Side-chain replacements in a minibinder against adipocyte enhancer-binding protein 1

An arginine on a surface loop, next to a histidine, marked the site on the F5/8 type C domain of human adipocyte enhancer-binding protein 1 against which a 64-residue helical minibinder was modelled. Every effect on binding described here, like every structure, was a computed prediction and not a measurement.

Target sequence: VKCPPIGMESHRIEDNQIRASSMLRHGLGAQRGRLNMQTGATEDDYYDGAWCAEDDARTQWIEVDTRRTTRFTGVITQGRDSSIHDDFVTTFFVGFSNDSQTWVMYTNGYEEMTFHGNVDKDTPVLSELPEPVVARFIRIYPLTWNGSLCMRLEVLGC

Starting binder: MTKEEFFELMDEILDLEDRLMKENSSKKELHRLNKEYLKAEKYAAKKYPKEFKEFAEERRKRRQ

Folding the sequences together gives this model.
């Protein structure tokens, strides 16, 4: 049972549906954490190419509000688009919520499941949920990373 | 300006940006600072790669 992208890349998910625990710099906010987002190159777009957290810590997260009950089946993660920074998340937990207040972590039946994500800054990596989850909100909690804690994200759901 | 003065400026831009973000200040000013920093960062990485690496690492450590 595979669901399509919910619309991080296509902007079907609006900027105000994406939140994060923090941002490293003004141009590295949550709304930049969309799959295949590129660092701005025009005179009117000098925003950076990913979400990056303020601190490199396991307390950081990026959150997507689908605004409806959604069956989540996976995520696609990517590192930071940059010619000079080699930043990407290598492992993470996934959490779910219906109200953005009470969170349930995805488990393998015994413990919180560690998803293995990126191995470079550019190549997207698909992480499928073994069992779909029905919820409204999804969070990624990075656990390990290269360089700064930065990522781009797409979510699969229906 | 000198190499040292250049990196002091980059440091000052980041500190000012951090303060303005904390204060929820004008998005116009934040955009201006972000634009200035990205241009400076690209120049520094090309012209002073070793020193830029050290600068970036020191900023990272400061963030705790």
């Amino acid at each position: 049972v595979k669901c399509p992208p919910i619309g991080m890349e296509s902007h079907r998910i609006e900027d105000n549906q994406i939140r994060a625990s923090s941002m490293l710099r003004h141009g590295l906010g949550a709304q930049r954490g969309r799959l295949n987002m590129q660092t701005g190159a025009t005179e009117d777009d000098y925003y950076d190419g990913a979400w990056c957290a303020e601190d490199d810590a396991r307390t950081q997260w990026i959150e997507v509000d689908t605004r409806r009950t959604t069956r989540f089946t996976g995520v696609i993660t990517q590192g930071r688009d940059s010619s000079i920074h080699d930043d990407f998340v290598t492992t993470f937990f996934v959490g779910f919520s219906n109200d953005s207040q009470t969170w349930v972590m995805y488990t393998n039946g015994y413990e919180e499941m560690t998803f293995h994500g990126n191995v470079d800054k550019d190549t997207p990596v698909l992480s499928e949920l073994p069992e779909p989850v029905v919820a409204r909100f999804i969070r990624i909690y990075p656990l390990t990373w290269n360089g700064s804690l930065c990522m781009r994200l797409e979510v699969l759901g229906c | 300006m000198t190499k040292e003065e250049f990196f002091e400026l980059m440091d000052e831009i980041l500190d000012l940006e951090d303060r303005l973000m904390k204060e929820n200040s004008s998005k116009k000013e934040l955009h201006r600072l972000n634009k200035e920093y990205l241009k400076a960062e690209k120049y520094a990485a090309k012209k002073y790669p070793k020193e830029f690496k050290e600068f970036a690492e020191e900023r990272r450590k400061r963030r705790q």

That arginine, target Arg25, began in a salt bridge with Glu17 of the binder's first helix. The second helix ran past target His26, Tyr46, Tyr47, Ile84 and His85, and the third reached target Asp56 and Ser148. Each trial altered the current lead, initially the starting binder.

Lys27Glu was predicted to be tolerated, leaving the rank about level. In the second helix, lysine had only grazed target His26, whereas glutamate formed a hydrogen bond to it. The new bond brought no net benefit, and the replacement was not kept.

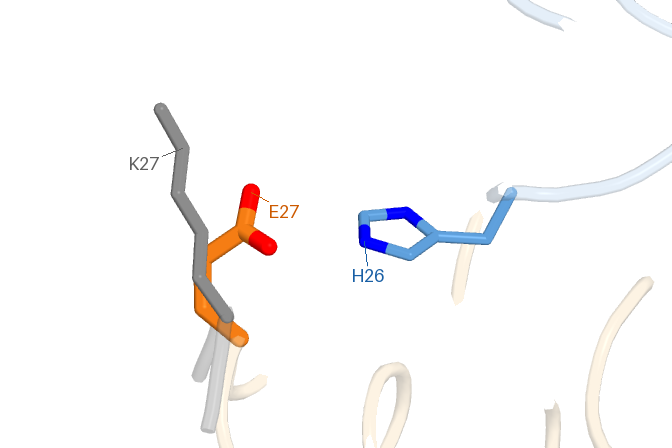
Lys27Glu beside target His26, with the old side chain in gray, the new one in orange and the target in blue. In every panel, a dashed line is a polar contact in that particular model; the description keeps to bonds found in a majority of the models.

Lys27Glu + Lys39Glu also ranked level with the starting binder, which stayed in place. Glu27 hydrogen-bonded to target His26 and Tyr47, but Glu39 gave up most of the lysine's contact with target Tyr46.

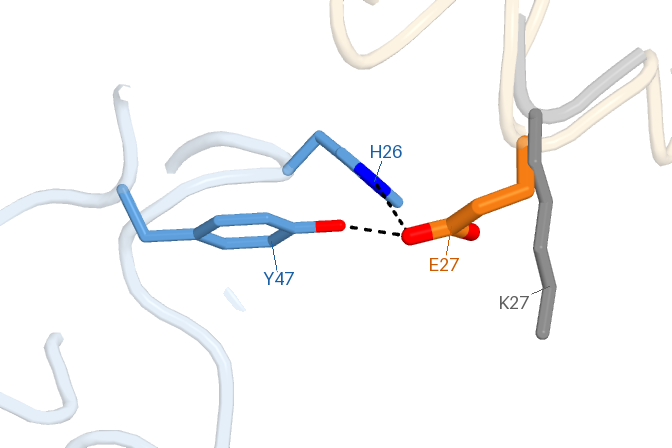
Lys27Glu with target His26 and Tyr47.

Glu41Tyr was predicted to be severely damaging. Despite lying near the like charge of target Asp48, this second-helix glutamate had rested against target Ile84 and hydrogen-bonded to His85. With tyrosine the binder could not be placed reliably, suggesting that a bulky, neutral ring could not fill that role.

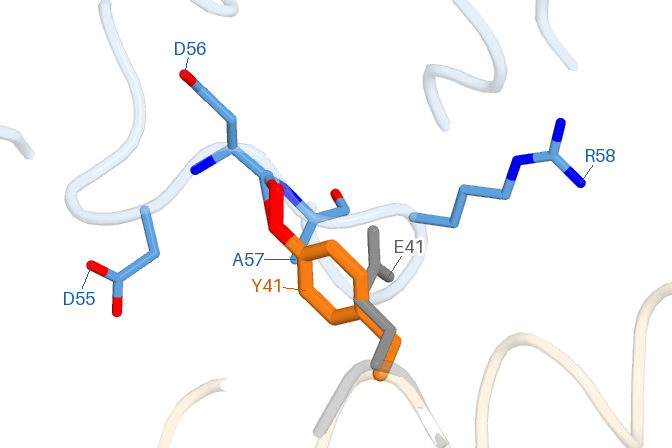
Glu41Tyr, with the old binder laid onto the new pose, near target Asp55, Asp56, Ala57 and Arg58.

Leu14Glu was computed to be neutral and was not retained. Both side chains at this first-helix position only brushed target Arg25, so the added negative charge made no salt bridge.

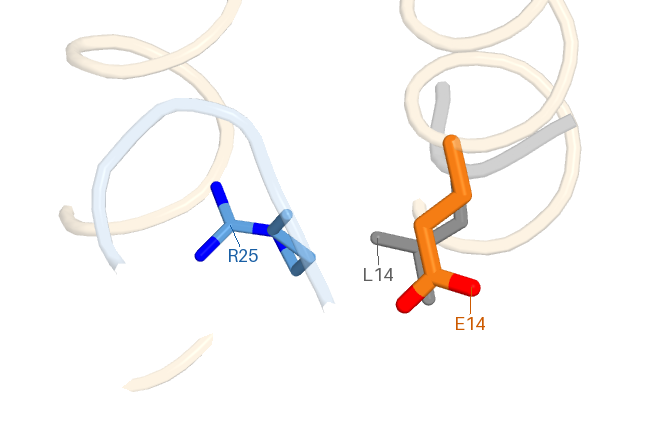
Leu14Glu with target Arg25.

Lys27Glu + Leu38Ser ranked higher and became the current lead. Glu27 again bonded to target His26 and Tyr47, while serine preserved the leucine's contact with target Tyr46. Because Lys27Glu alone had been neutral, the gain seemed to require Ser38. A small polar side chain may have better suited the neighborhood of target Asp48, although the contacts did not establish this.

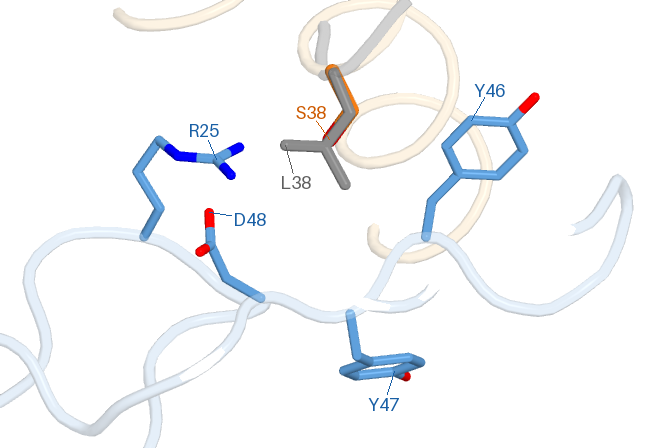
Leu38Ser among target Arg25, Tyr46, Tyr47 and Asp48.

Met21Leu + His31Lys was predicted to diminish binding. The first-helix methionine had spanned target Met23, Arg25 and His26, but the shorter, branched leucine reached only Met23. Lys31 settled against target Tyr47, which histidine had merely skirted. Either the lost reach or the new charge could have been responsible.

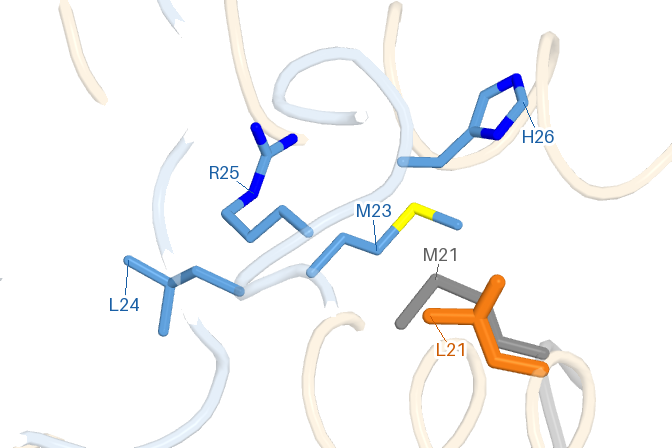
Met21Leu with target Met23, Leu24, Arg25 and His26.

Lys39Glu + Lys42Leu left predicted binding essentially unchanged and was set aside. Glu39 added a hydrogen bond to target Tyr46, and Leu42, a helical turn further on, lay against target Ile84, which lysine had hardly reached. The contacts did not explain why these additions brought no gain.

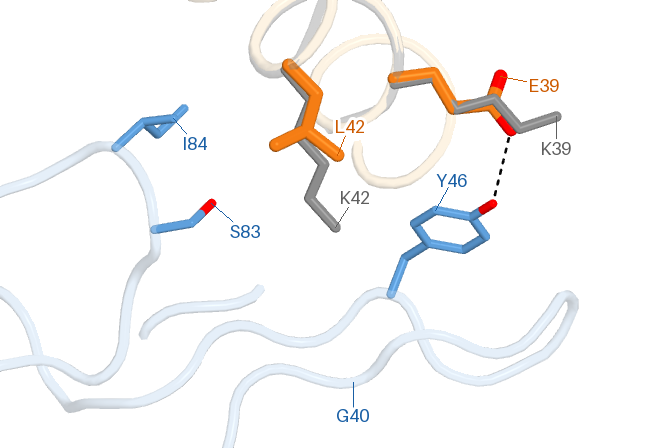
Lys39Glu + Lys42Leu with target Gly40, Tyr46, Ser83 and Ile84.

Asn24Ser + His31Asn + Lys42Leu was expected to give a stronger binder, and all three were carried forward. Asn31 turned the histidine's glancing contacts into hydrogen bonds with target His26 and Tyr47, as a compact amide able to both donate and accept might. Leu42 again offered target Ile84 a nonpolar partner, while binder position 24, in a loop, had no lasting target contact before or after. No single replacement could be credited.

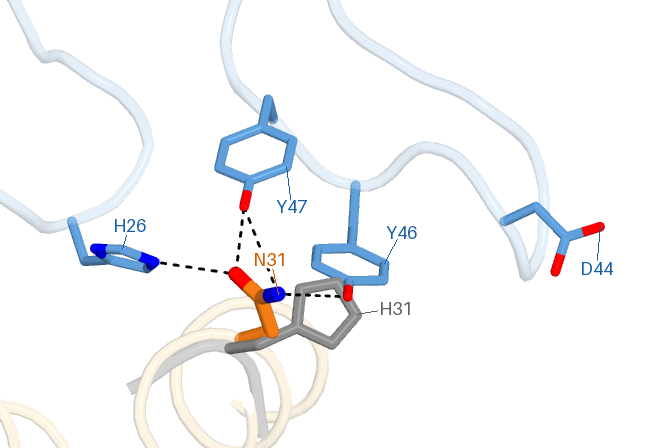
His31Asn with target His26, Asp44, Tyr46 and Tyr47.

Glu17Leu + Lys28Glu was computed to be favorable and became the current lead. Leucine abandoned the glutamate's salt bridge to target Arg25 and its hydrogen bond to the His26 backbone, and binder position 28 engaged the target with neither side chain. Binder Glu41, however, now paired with Arg25. Removing a competing carboxylate may have freed the arginine for this new partner, though the two replacements were not tested separately.

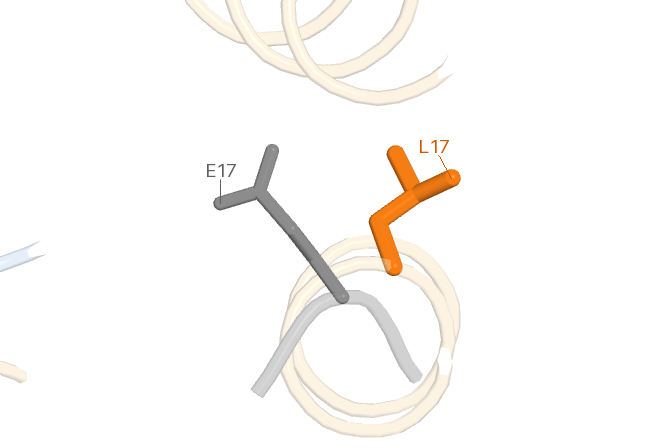
Glu17Leu, with the old binder laid onto the new pose and no target residue close enough to be drawn.

Gln64Asn ranked slightly higher and was kept. The binder's terminal glutamine had already hydrogen-bonded to target Asp56. Asparagine retained that interaction and added a bond to the same residue's backbone, perhaps because its shorter side chain positioned the amide more suitably.

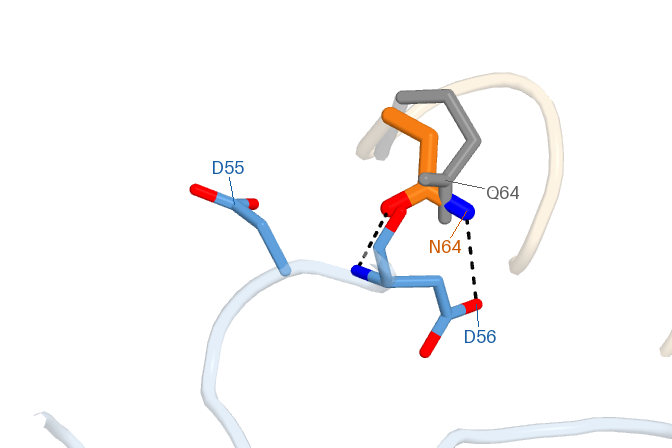
Gln64Asn with target Asp55 and Asp56.

Glu36Ala + Leu42Lys was expected to give a much weaker binder. Position 36 made no persistent target contact in either form, whereas restoring lysine at 42 largely undid the packing against target Ile84. Binder Arg60 also lost contact with target Gly147 and Ser148. Losing the leucine was a plausible cause, but its introduction alongside Lys39Glu had been neutral, and a contribution from Ala36 could not be excluded.

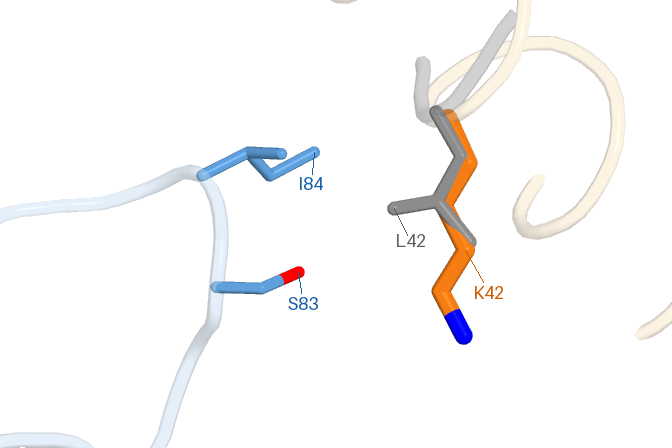
Leu42Lys with target Ser83 and Ile84.

Glu12Lys + Arg63Lys ranked far lower than the current lead. Position 12 stayed out of the interface. In the third helix, Arg63 had formed a salt bridge with target Asp56 and hydrogen bonds with Ser148 and the Glu54 backbone, yet lysine kept only the contact with target Leu24. Positive charge alone apparently could not replace the branched guanidinium group, although the charge reversal at 12 may also have mattered.

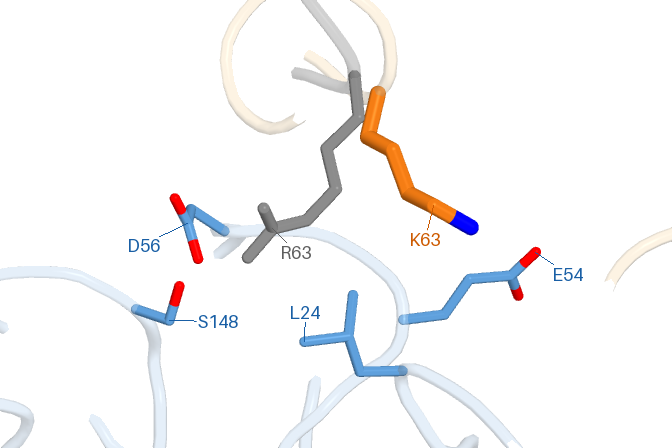
Arg63Lys with target Leu24, Glu54, Asp56 and Ser148.

Arg60Lys + Asn64Lys was predicted to diminish binding sharply. Lys60 traded the arginine's broad contact with target Asp56, Gly147 and Ser148 for a salt bridge to Asp56 and a bond to the Gly147 backbone. Lys64 lost the asparagine's hydrogen bonds to Asp56 and leaned on target Asp55 instead. This acidic patch seemed to reward fit more than additional positive charge.

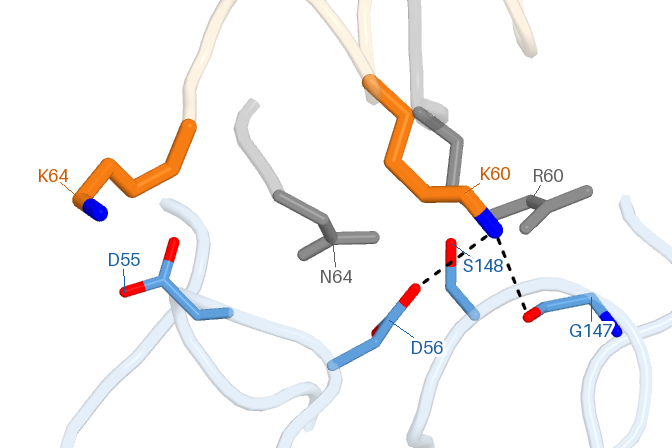
Arg60Lys + Asn64Lys with target Asp55, Asp56, Gly147 and Ser148.

Leu30Lys was computed to be unfavorable. Both side chains lay against target His26, but binder Met21 lost its contact with target Arg25, and binder Leu42 its contact with target Ile84. A charged residue may have been a poorer partner for the histidine ring, unsettling the interface further along.

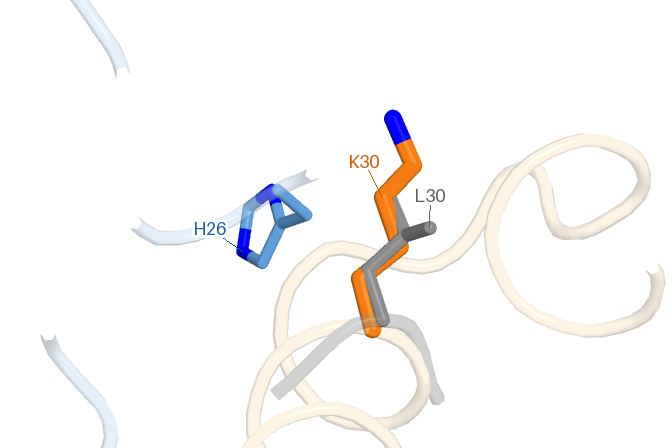
Leu30Lys with target His26.

Glu41Tyr, repeated on the current lead, ranked far lower. The glutamate now held the salt bridge to target Arg25 as well as its contacts with Ile84 and His85, and tyrosine again left no dependable model of the complex. The same result in two backgrounds pointed to a poor fit for the ring, a need for the carboxylate, or both.

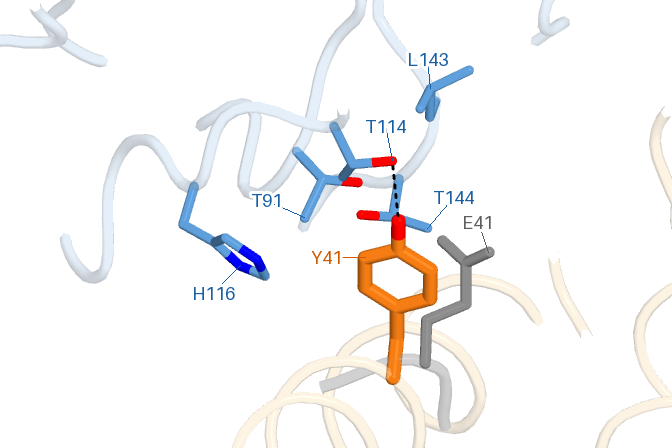
Glu41Tyr, with the old binder laid onto the new pose, near target Thr91, Thr114, His116, Leu143 and Thr144.

Asn34Gln + Leu42Ser + Arg60Tyr was predicted to be highly damaging. Asn34 had bonded to the backbone of target Tyr46, Leu42 had covered target Ile84, and Arg60 had lain across target Asp56, Gly147 and Ser148. With all three regions disturbed, the binder's placement became uncertain, and the loss could not be apportioned.

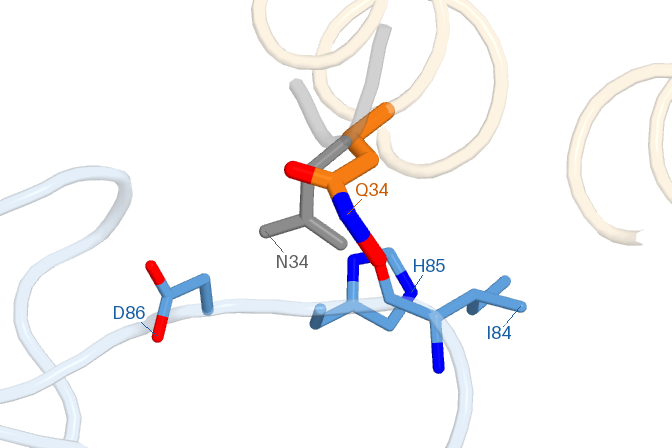
Asn34Gln, with the old binder laid onto the new pose, near target Ile84, His85 and Asp86.

Leu30Thr + Asn34Asp + Tyr37Trp was computed to be strongly unfavorable. Thr30 still met target His26, and Trp37 still met target Arg25. Asp34 lost the bond to the target Tyr46 backbone, bonding instead to that of Gly27 and forming a salt bridge with Arg25. Binder Glu41 lost its own bridge to that arginine, and binder Asn31 its bond to target Tyr47. Renewed competition between carboxylates was one possible explanation, though Asp34 was not tested alone.

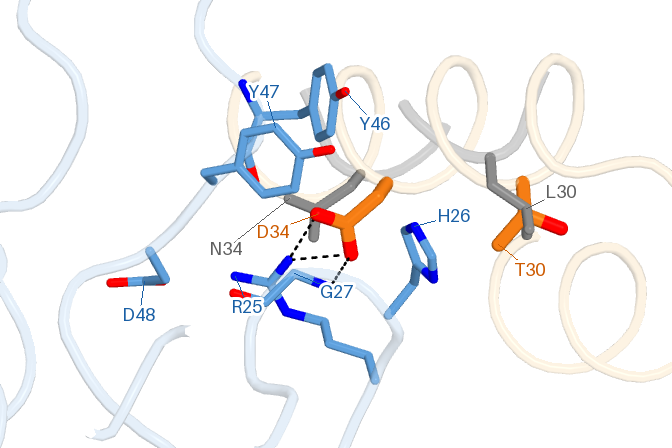
Asn34Asp + Leu30Thr with target Arg25, His26, Gly27, Tyr46, Tyr47 and Asp48.

The best design overall was therefore the one completed by Gln64Asn. It carried Glu17Leu + Asn24Ser + Lys27Glu + Lys28Glu + His31Asn + Leu38Ser + Lys42Leu + Gln64Asn, ranked far higher than the starting binder, and had a confidently predicted interface.

Final binder: MTKEEFFELMDEILDLLDRLMKESSSEEELNRLNKEYSKAELYAAKKYPKEFKEFAEERRKRRN

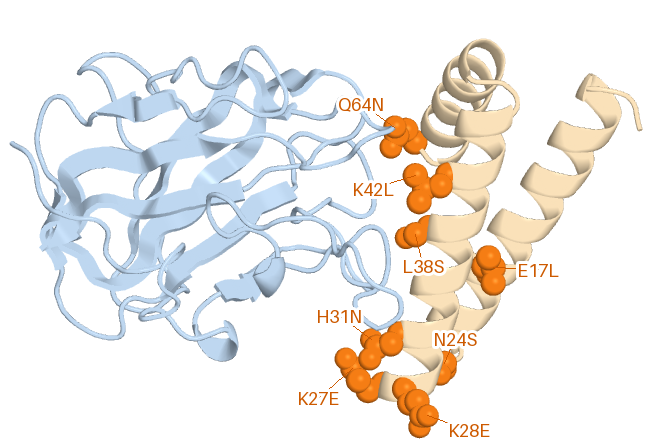
The final complex, with the target in pale blue, the binder in pale orange and the side chains that differ from the start as orange spheres.

The predictions favored a second helix with glutamate at 41, linking target Arg25 and His85, and nonpolar side chains around target Ile84, supplied by binder Leu42, Ala45 and third-helix Phe52. They favored binder Met21, Leu30 and Tyr37 against the target's Arg25 and His26 loop, short neutral amides at 31 and 34 for hydrogen bonds to target His26, Tyr47 and the Tyr46 backbone, and a small serine at 38. Around target Asp56 and Ser148, the preferred binder residues were arginine at 60 and 63 and, by a slight margin, asparagine at 64.

The predictions argued most directly against tyrosine at 41 and lysine at 30. With less certainty, because the replacements came in groups, they also disfavored lysine at 42, 60, 63 or 64, leucine at 21 together with lysine at 31, and acidic side chains at 17 or 34 that might draw target Arg25 away from binder Glu41.